Designing a minibinder for an exposed strand of a Capnocytophaga esterase

An exposed strand poses a chemical problem: its backbone offers hydrogen bonds to almost any partner strand, so recognition must also come from side chains. On this target, an esterase from Capnocytophaga, the surrounding surface mixes hydrophobic groups with charges of both signs. All structures and binding outcomes here are computed, and none comes from an experiment.

The target sequence, possibly one domain of the enzyme: MKVYIVHGLNSALDKHWFAYLVGELAKRGISCFCLPMPNPTEPKAEEWLEFLKKEIHMDDQTVLIGHSVGCVAVLTYLANTGAKALGTILVSGFDEPLKRLPQLDPFITLYKAQPSIAPLENSYVFAALDDQSVPYQMIDDLARHLDSVLIRYPHGGHFKEEDGYTTFPALLHKVEDIFRK

The starting binder: GLRRELDLNNAQVALMPELYRRFLKEMDPDLPIEFVSPFRPDGAHVIITVEELPEDQLRKLSAIIDEVFGR

Structure prediction before any mutation:
């Protein structure tokens, strides 16, 4: 049983809820890796795809978690490799160009250049209505495009430590639920 | 607490933004409420849960849901 976390722009392994989840899953005997994505302040879509292909050791007991642009990086990896995760959890993700951050458009372009992703098992999208980085409608559209379960809160922002997300019990419980299946 | 389950077609799913707008305008946005939407090609099964609210807030939330979806 193992979990990979793919962080977003300007992020690191100790940001937000990442260390919380690593620590809580370790208590439960589940290995969790927040991947140190290359050049996080100037991310390149092809470099992130190749890094994921190198670092992810996929099996039928692997859950993938993305945050923000990390969500489409996860999807690009799955589409490119044809790998099947036990579960996929996408936090504040998007699969269309984000007007506020056009420097991330290459991630969308690379994703759309892949074969269609196979149906996802145990797939969840977390969203907050007050997300100021990603319009909530785009997160909803991602969930609909994937036939994923949308889990929405009125408040939560972009699920960053600045939004109060240094812990994330609902996400932890969802990971536990996936492994119980 | 409140638990409402709604089996929505695609036209009704398009009303979810009005539900969100009403909630944010008329309810405390810090309420511990969760909207869970398992999507399907022809709609969604939407589950709305909230643990403990004063009775007047429960009635207000129920009324908003009923008014938005014509129930």
């Amino acid at each position: 049983m193992k979990v990979y976390i793919v962080h977003g722009l300007n992020s690191a392994l100790d940001k937000h809820w990442f260390a919380y989840l690593v620590g809580e899953l370790a208590k439960r005997g589940i290995s969790c890796f927040c991947l140190p994505m290359p050049n996080p302040t100037e991310p390149k879509a092809e470099e992130w795809l190749e890094f994921l292909k190198k670092e992810i050791h996929m099996d039928d007991q692997t859950v993938l978690i993305g945050h923000s642009v990390g969500c489409v990086a996860v999807l690009t990896y799955l589409a490119n490799t044809g790998a099947k995760a036990l579960g996929t959890i996408l936090v504040s993700g998007f699969d269309e160009p984000l007007k506020r951050l056009p420097q991330l458009d290459p991630f969308i372009t690379l994703y759309k250049a892949q074969p269609s992703i196979a149906p996802l098992e145990n797939s969840y999208v977390f969203a907050a209505l007050d997300d100021q980085s990603v319009p909530y409608q785009m997160i909803d559209d991602l969930a609909r495009h994937l036939d994923s379960v949308l889990i929405r809160y009125p408040h939560g922002g972009h699920f960053k430590e600045e939004d109060g997300y240094t812990t994330f019990p609902a996400l932890l419980h969802k990971v536990e639920d996936i492994f119980r299946k | 607490g409140l638990r409402r389950e709604l089996d929505l077609n695609n036209a009704q799913v398009a009303l979810m933004p009005e539900l969100y707008r009403r909630f944010l305008k008329e309810m405390d946005p810090d309420l511990p409420i969760e909207f869970v939407s398992p999507f399907r090609p022809d709609g969604a099964h939407v589950i709305i849960t909230v643990e403990e609210l004063p009775e007047d807030q429960l009635r207000k939330l129920s009324a908003i849901i009923d008014e938005v979806f014509g129930r």

The binder has 71 residues, so all higher residue numbers belong to the target. Its second strand pairs with the target's backbone at Leu150 and Arg152, while its first helix rests against Leu129, Tyr136, Arg152 and Pro154. Each trial is compared with the best design so far, called the reference.

What happens when Phe39Leu replaces a ring on the binder's second strand with a branched chain? The edit is predicted to be very harmful. Phe39 lies against the target's Ala143, Arg144 and Leu150, whereas the leucine variant cannot be placed reliably on the target. Hydrophobicity alone appears insufficient here.

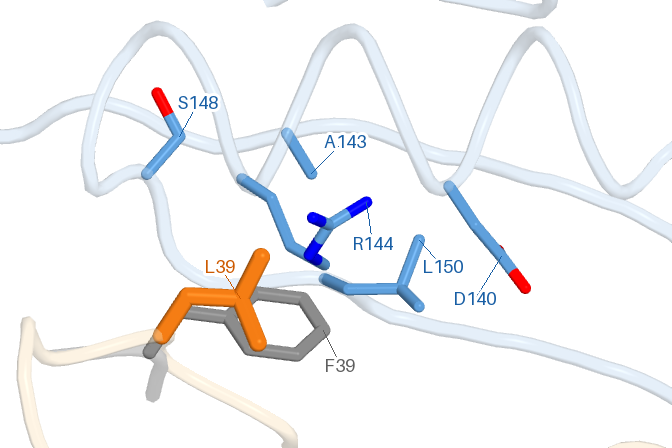
Phe39Leu, laid onto the reference pose, with the old side chain in gray, the new one in orange and target residues Asp140, Ala143, Arg144, Ser148 and Leu150 in blue. Dashes in these pictures mark polar contacts in a single prediction; the text follows the consensus of the predictions, so the two can differ.

How does Gln12Glu, which adds a negative charge to the first helix, fare? It far outperforms the start in silico and becomes the reference. Neither side chain holds a lasting contact with the target, so any effect is presumably indirect. Elsewhere, Pro38 now meets Val149, and Phe39 gains contact with Asp147 and a backbone hydrogen bond to Ser148, while Phe35 leaves Pro154.

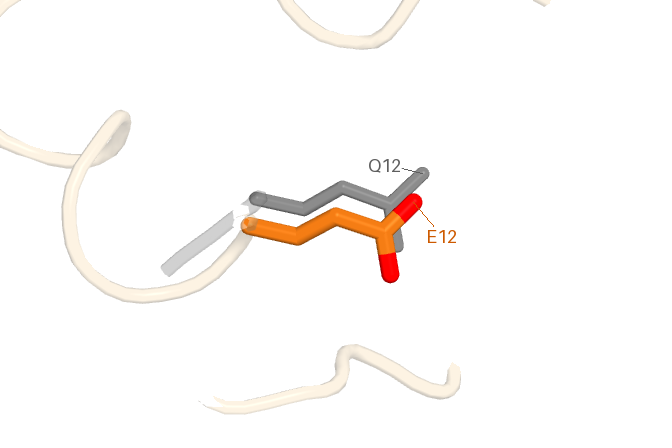
Gln12Glu, with no target residue near enough to be drawn.

What does Pro41Arg do in the loop after the binder's second strand? It is predicted to impair binding severely. Proline rests on the target's Asp147, which arginine only grazes despite its opposite charge. The contacts just gained by Pro38 and Phe39 disappear as well.

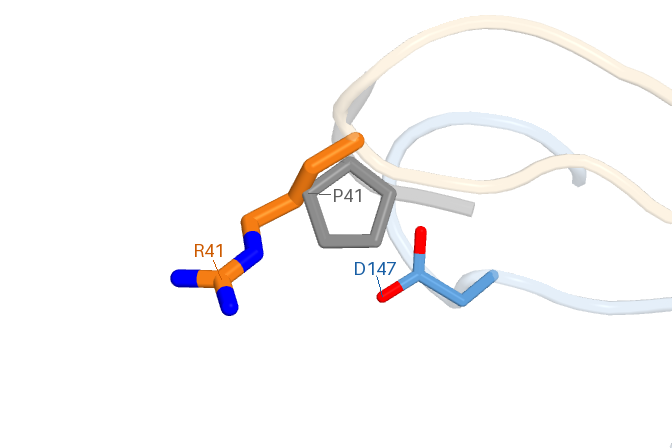
Pro41Arg beside the target's Asp147.

Does it matter if Phe39Tyr adds a hydroxyl to the strand's ring? Yes, the predicted effect is negative. Tyrosine keeps the same partners and the backbone bond to Ser148, so the contacts do not explain the loss. Partly burying a polar hydroxyl may carry a cost.

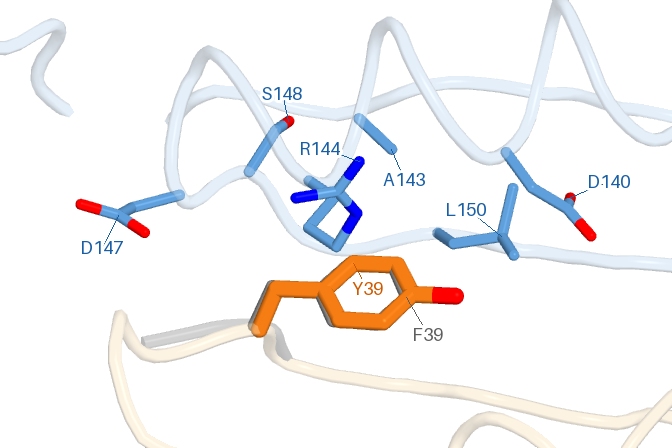
Phe39Tyr among the target's Asp140, Ala143, Arg144, Asp147, Ser148 and Leu150.

What follows from Glu34Val in the pairing strand? The variant underperforms by a wide margin in silico. Glutamate lies along Ile151 and Tyr153 and hydrogen bonds to the latter. Valine keeps only the packing against Tyr153, and the neighboring Ile33 loses Pro154. Although valine generally suits strands, it probably lacks the reach and polar tip useful here.

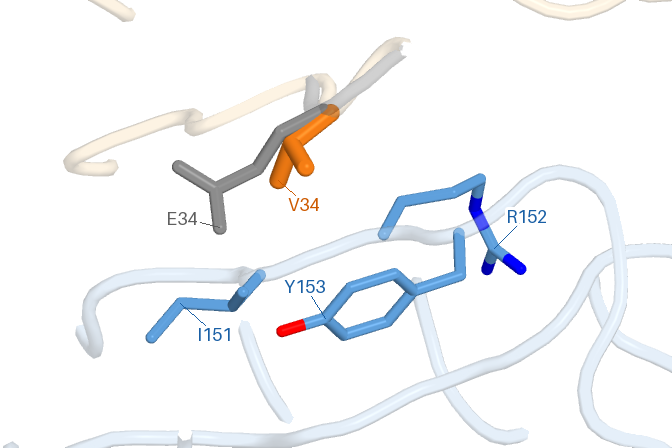
Glu34Val with the target's Ile151, Arg152 and Tyr153.

How does the loop respond to Pro41Lys? This edit is predicted to be highly damaging. Lysine gives up proline's contact with Asp147, and Phe39 loses both Asp147 and its bond to Ser148. Together with the arginine result, this suggests that proline's rigid ring positions the end of the strand, though an unwelcome positive charge would also fit.

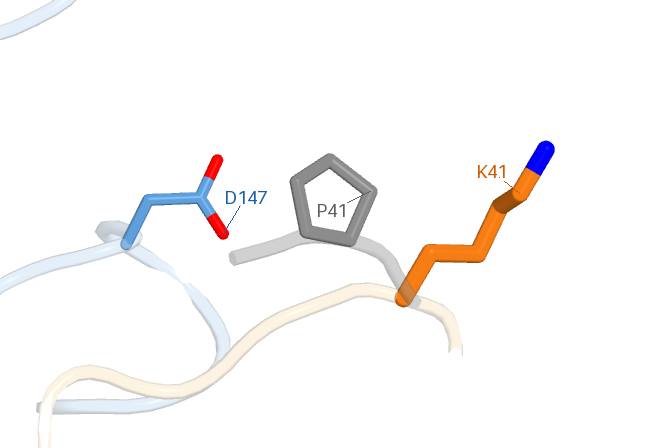
Pro41Lys near the target's Asp147.

What comes of Tyr20Trp/Pro29Thr, in the first helix and the loop beyond it? The pair is predicted to impair binding. Tryptophan still covers Leu129, Tyr136 and Arg152, but hydrogen bonds to Asp140 where tyrosine bonded to Arg152. Threonine loses proline's backbone hydrogen bond to His155 and merely brushes that residue and Pro154. Either edit could be responsible.

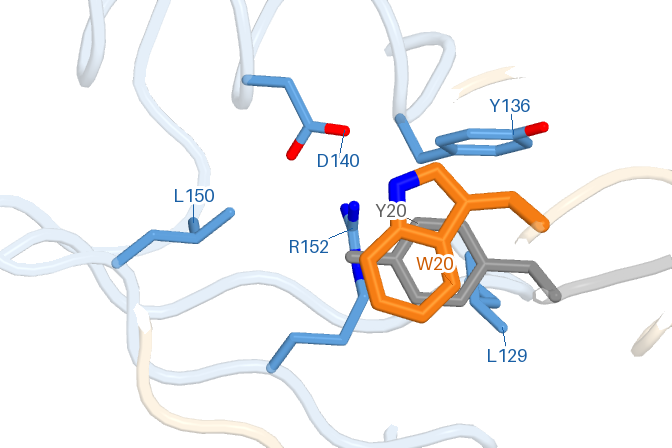
Tyr20Trp among the target's Leu129, Tyr136, Asp140, Leu150 and Arg152.

And what of Pro29Asp/Ser37Ile, in that loop and the pairing strand? The combination underperforms the reference in silico. Both positions keep their backbone hydrogen bonds, with aspartate adding packing against His155 and isoleucine against Leu150. Phe35 regains Pro154, but Phe23 loses it, and Phe39 parts from Asp147 and Ser148. These losses may outweigh the gains, and cannot be assigned to one edit.

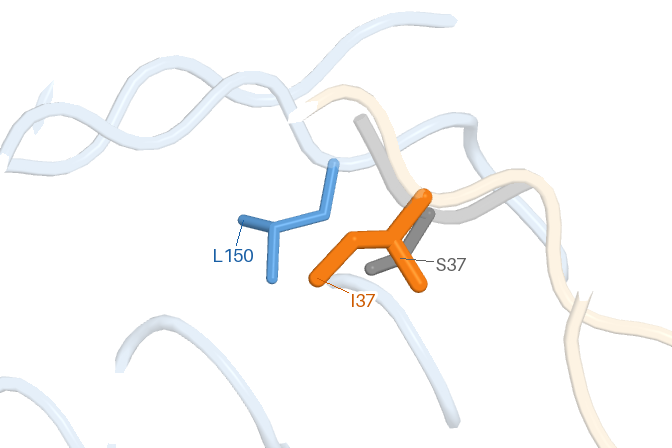
Ser37Ile next to the target's Leu150.

Does Pro17Ala, in the first helix, make a difference? Its predicted effect is strongly negative. Proline only skims the target's Tyr136, and alanine makes no persistent contact. So small a change hardly explains the result, and proline may instead help to shape the helix.

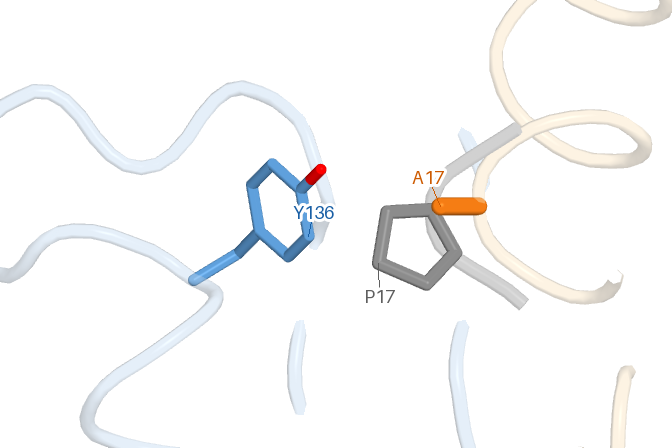
Pro17Ala near the target's Tyr136.

What happens with the adjacent strand edits Ser37Ile/Pro38Lys? They are predicted to improve binding, and both join Gln12Glu in the reference. Isoleucine keeps serine's backbone bond to Leu150 and also nestles against that residue. Where proline met only Val149, lysine also reaches Ser148 and forms a salt bridge with Asp147.

The wider interface shifts too. Leu24 and Phe35 replace Phe23 on Pro154, Phe39 trades Asp147 for Asp140, and Pro29 loses its bond to His155. Added nonpolar contact and charge pairing plausibly help, but neither edit is tested alone.

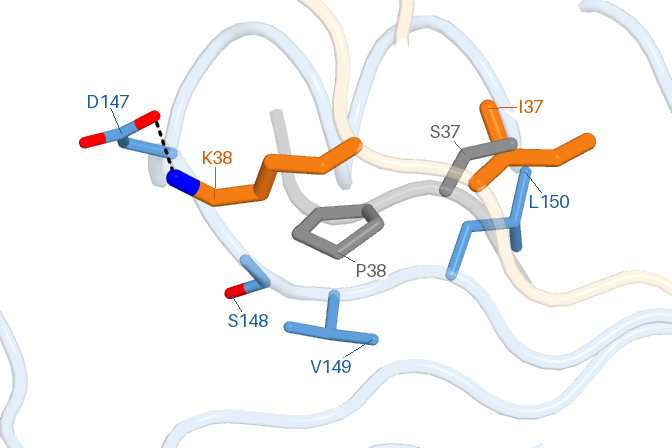
Ser37Ile/Pro38Lys along the target's Asp147, Ser148, Val149 and Leu150.

How does a charge at the strand's end, from Phe39Asp, compare with the ring? It is predicted to be harmful. Aspartate forms a salt bridge with Arg144 but gives up the ring's packing across Asp140, Ala143, Arg144 and Leu150. Tyr20 also loses its bond to Arg152, and Lys38 leaves Ser148. The ion pair seems to repay only part of the loss.

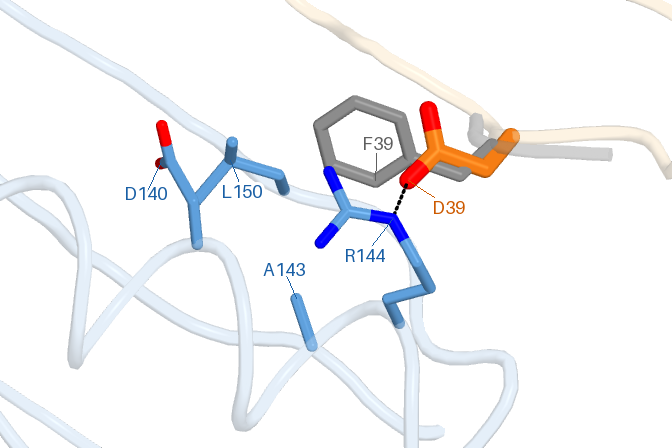
Phe39Asp facing the target's Asp140, Ala143, Arg144 and Leu150.

What does Leu53Gly do by removing a side chain from a binder loop? It is predicted to be advantageous and is carried forward. Neither residue steadily touches the target, leaving the gain unexplained by contacts. Glycine's backbone freedom might let the loop relax.

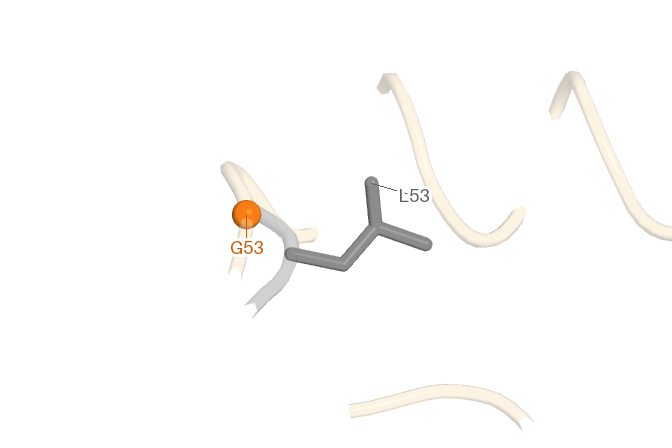
Leu53Gly, with no target residue within drawing range.

Does lengthening a strand side chain through Val36Met change anything? The edit is predicted to be harmless but no real help, so the reference stands. Valine lightly brushes Val149 and Leu150, while methionine settles against Val149. The extra contact may be offset by the cost of ordering a flexible chain.

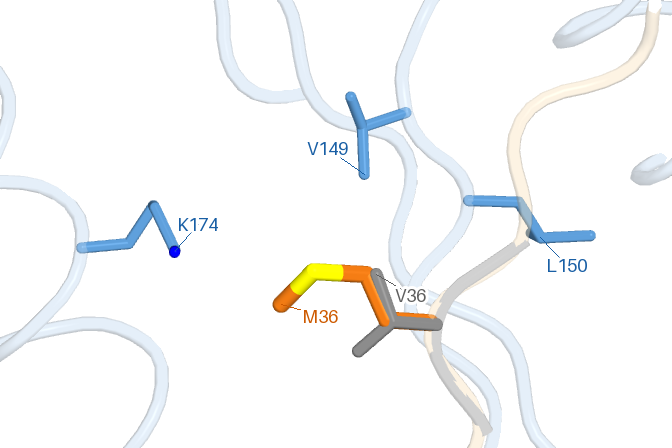
Val36Met with the target's Val149, Leu150 and Lys174.

How does Ile37Tyr sit in the pairing strand? It underperforms in silico. Tyrosine retains the backbone bond and packing at Leu150 and also reaches Arg152. Next door, however, Lys38 loses its packing against Asp147, Ser148 and Val149, while gaining a hydrogen bond to the Asp147 backbone. The bulky ring may unsettle its neighbor.

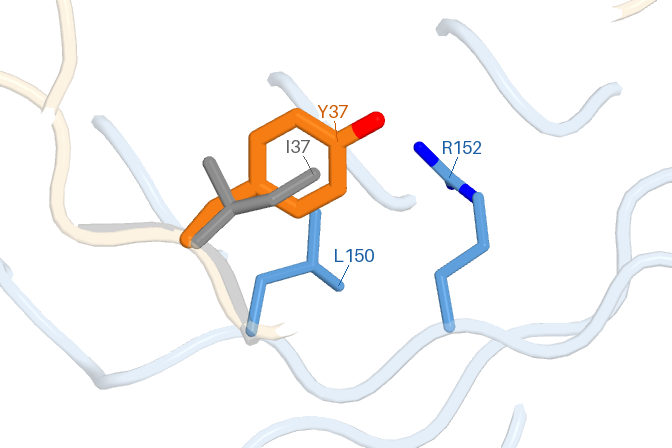
Ile37Tyr beside the target's Leu150 and Arg152.

What results when Glu34Asp/Phe39Ile shrinks side chains at both ends of that strand? The pair is predicted to be severely damaging. Aspartate still touches Tyr153 but loses the hydrogen bond and Ile151, and isoleucine retains only Arg144 among the ring's partners. Tyr20 loses its bond to Arg152, and Lys38 exchanges Ser148 and Val149 for a bond to the Asp147 backbone. Reduced reach is a plausible cause, though each edit's share is unknown.

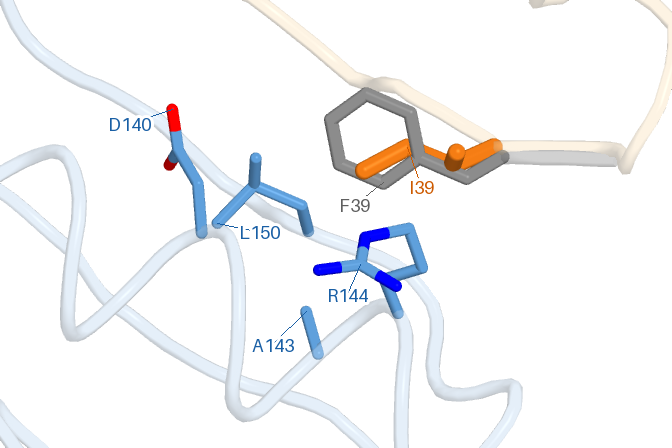
Phe39Ile with the target's Asp140, Ala143, Arg144 and Leu150.

How does Ile33Met/Phe35Glu affect the region where the loop enters the strand? The predicted effect is sharply negative. In the reference both residues lean on Pro154, and Phe35 also packs and pairs its backbone with Arg152. The variant yields no dependable bound arrangement. Replacing a ring with a charge could disrupt this patch, but methionine may contribute.

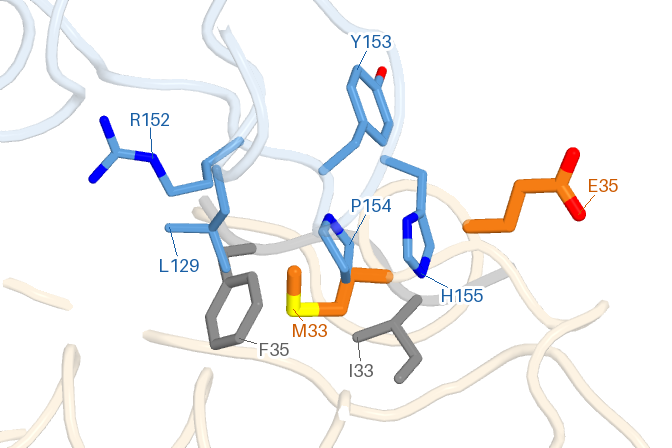
Ile33Met/Phe35Glu, laid onto the reference pose, with the target's Leu129, Arg152, Tyr153, Pro154 and His155.

What if Ile37Glu puts an acid in the middle of the strand? It is predicted to be tolerated, leaving binding about level, and isoleucine stays. Glutamate keeps both interactions with Leu150 and adds a salt bridge to Arg152, while Phe39 loses Ala143. That loss and the cost of desolvating a charge may cancel the gain.

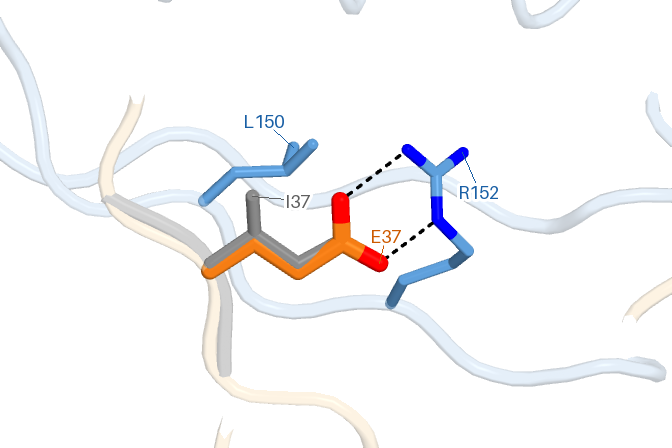
Ile37Glu beside the target's Leu150 and Arg152.

The best design overall carries Gln12Glu/Ser37Ile/Pro38Lys/Leu53Gly. It far outperforms the start in silico, and its interface is modelled with confidence.

Its sequence: GLRRELDLNNAEVALMPELYRRFLKEMDPDLPIEFVIKFRPDGAHVIITVEEGPEDQLRKLSAIIDEVFGR

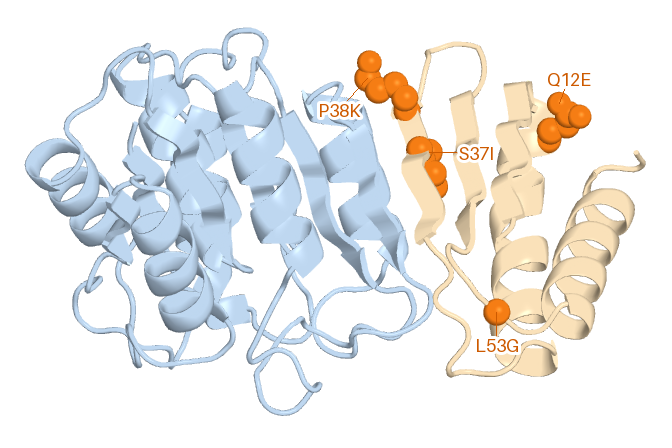
The final complex, with the target in pale blue, the binder in pale orange and the side chains that differ from the start as orange spheres.

For this target, the predictions favor a binder strand whose positions 35 and 37 pair with the backbone of Arg152 and Leu150. Along it, they prefer glutamate at 34 to reach Ile151 and Tyr153, and phenylalanine at 39 to span the target's helix and Leu150. Position 37 accepts isoleucine or glutamate, alongside a lysine at 38 that pairs with Asp147. Tyr20 against Arg152 and the hydrophobic Ile33 and Phe35 against Pro154 also appear worth keeping, although the evidence for these and for Lys38 comes from paired edits.

Outside the main contacts, the predictions favor glutamate at 12, glycine at 53 and proline at 17 and 41. They disfavor shorter side chains at 34, tyrosine at 37, long cationic chains at 41 and every replacement tried for Phe39, even one that gains a salt bridge.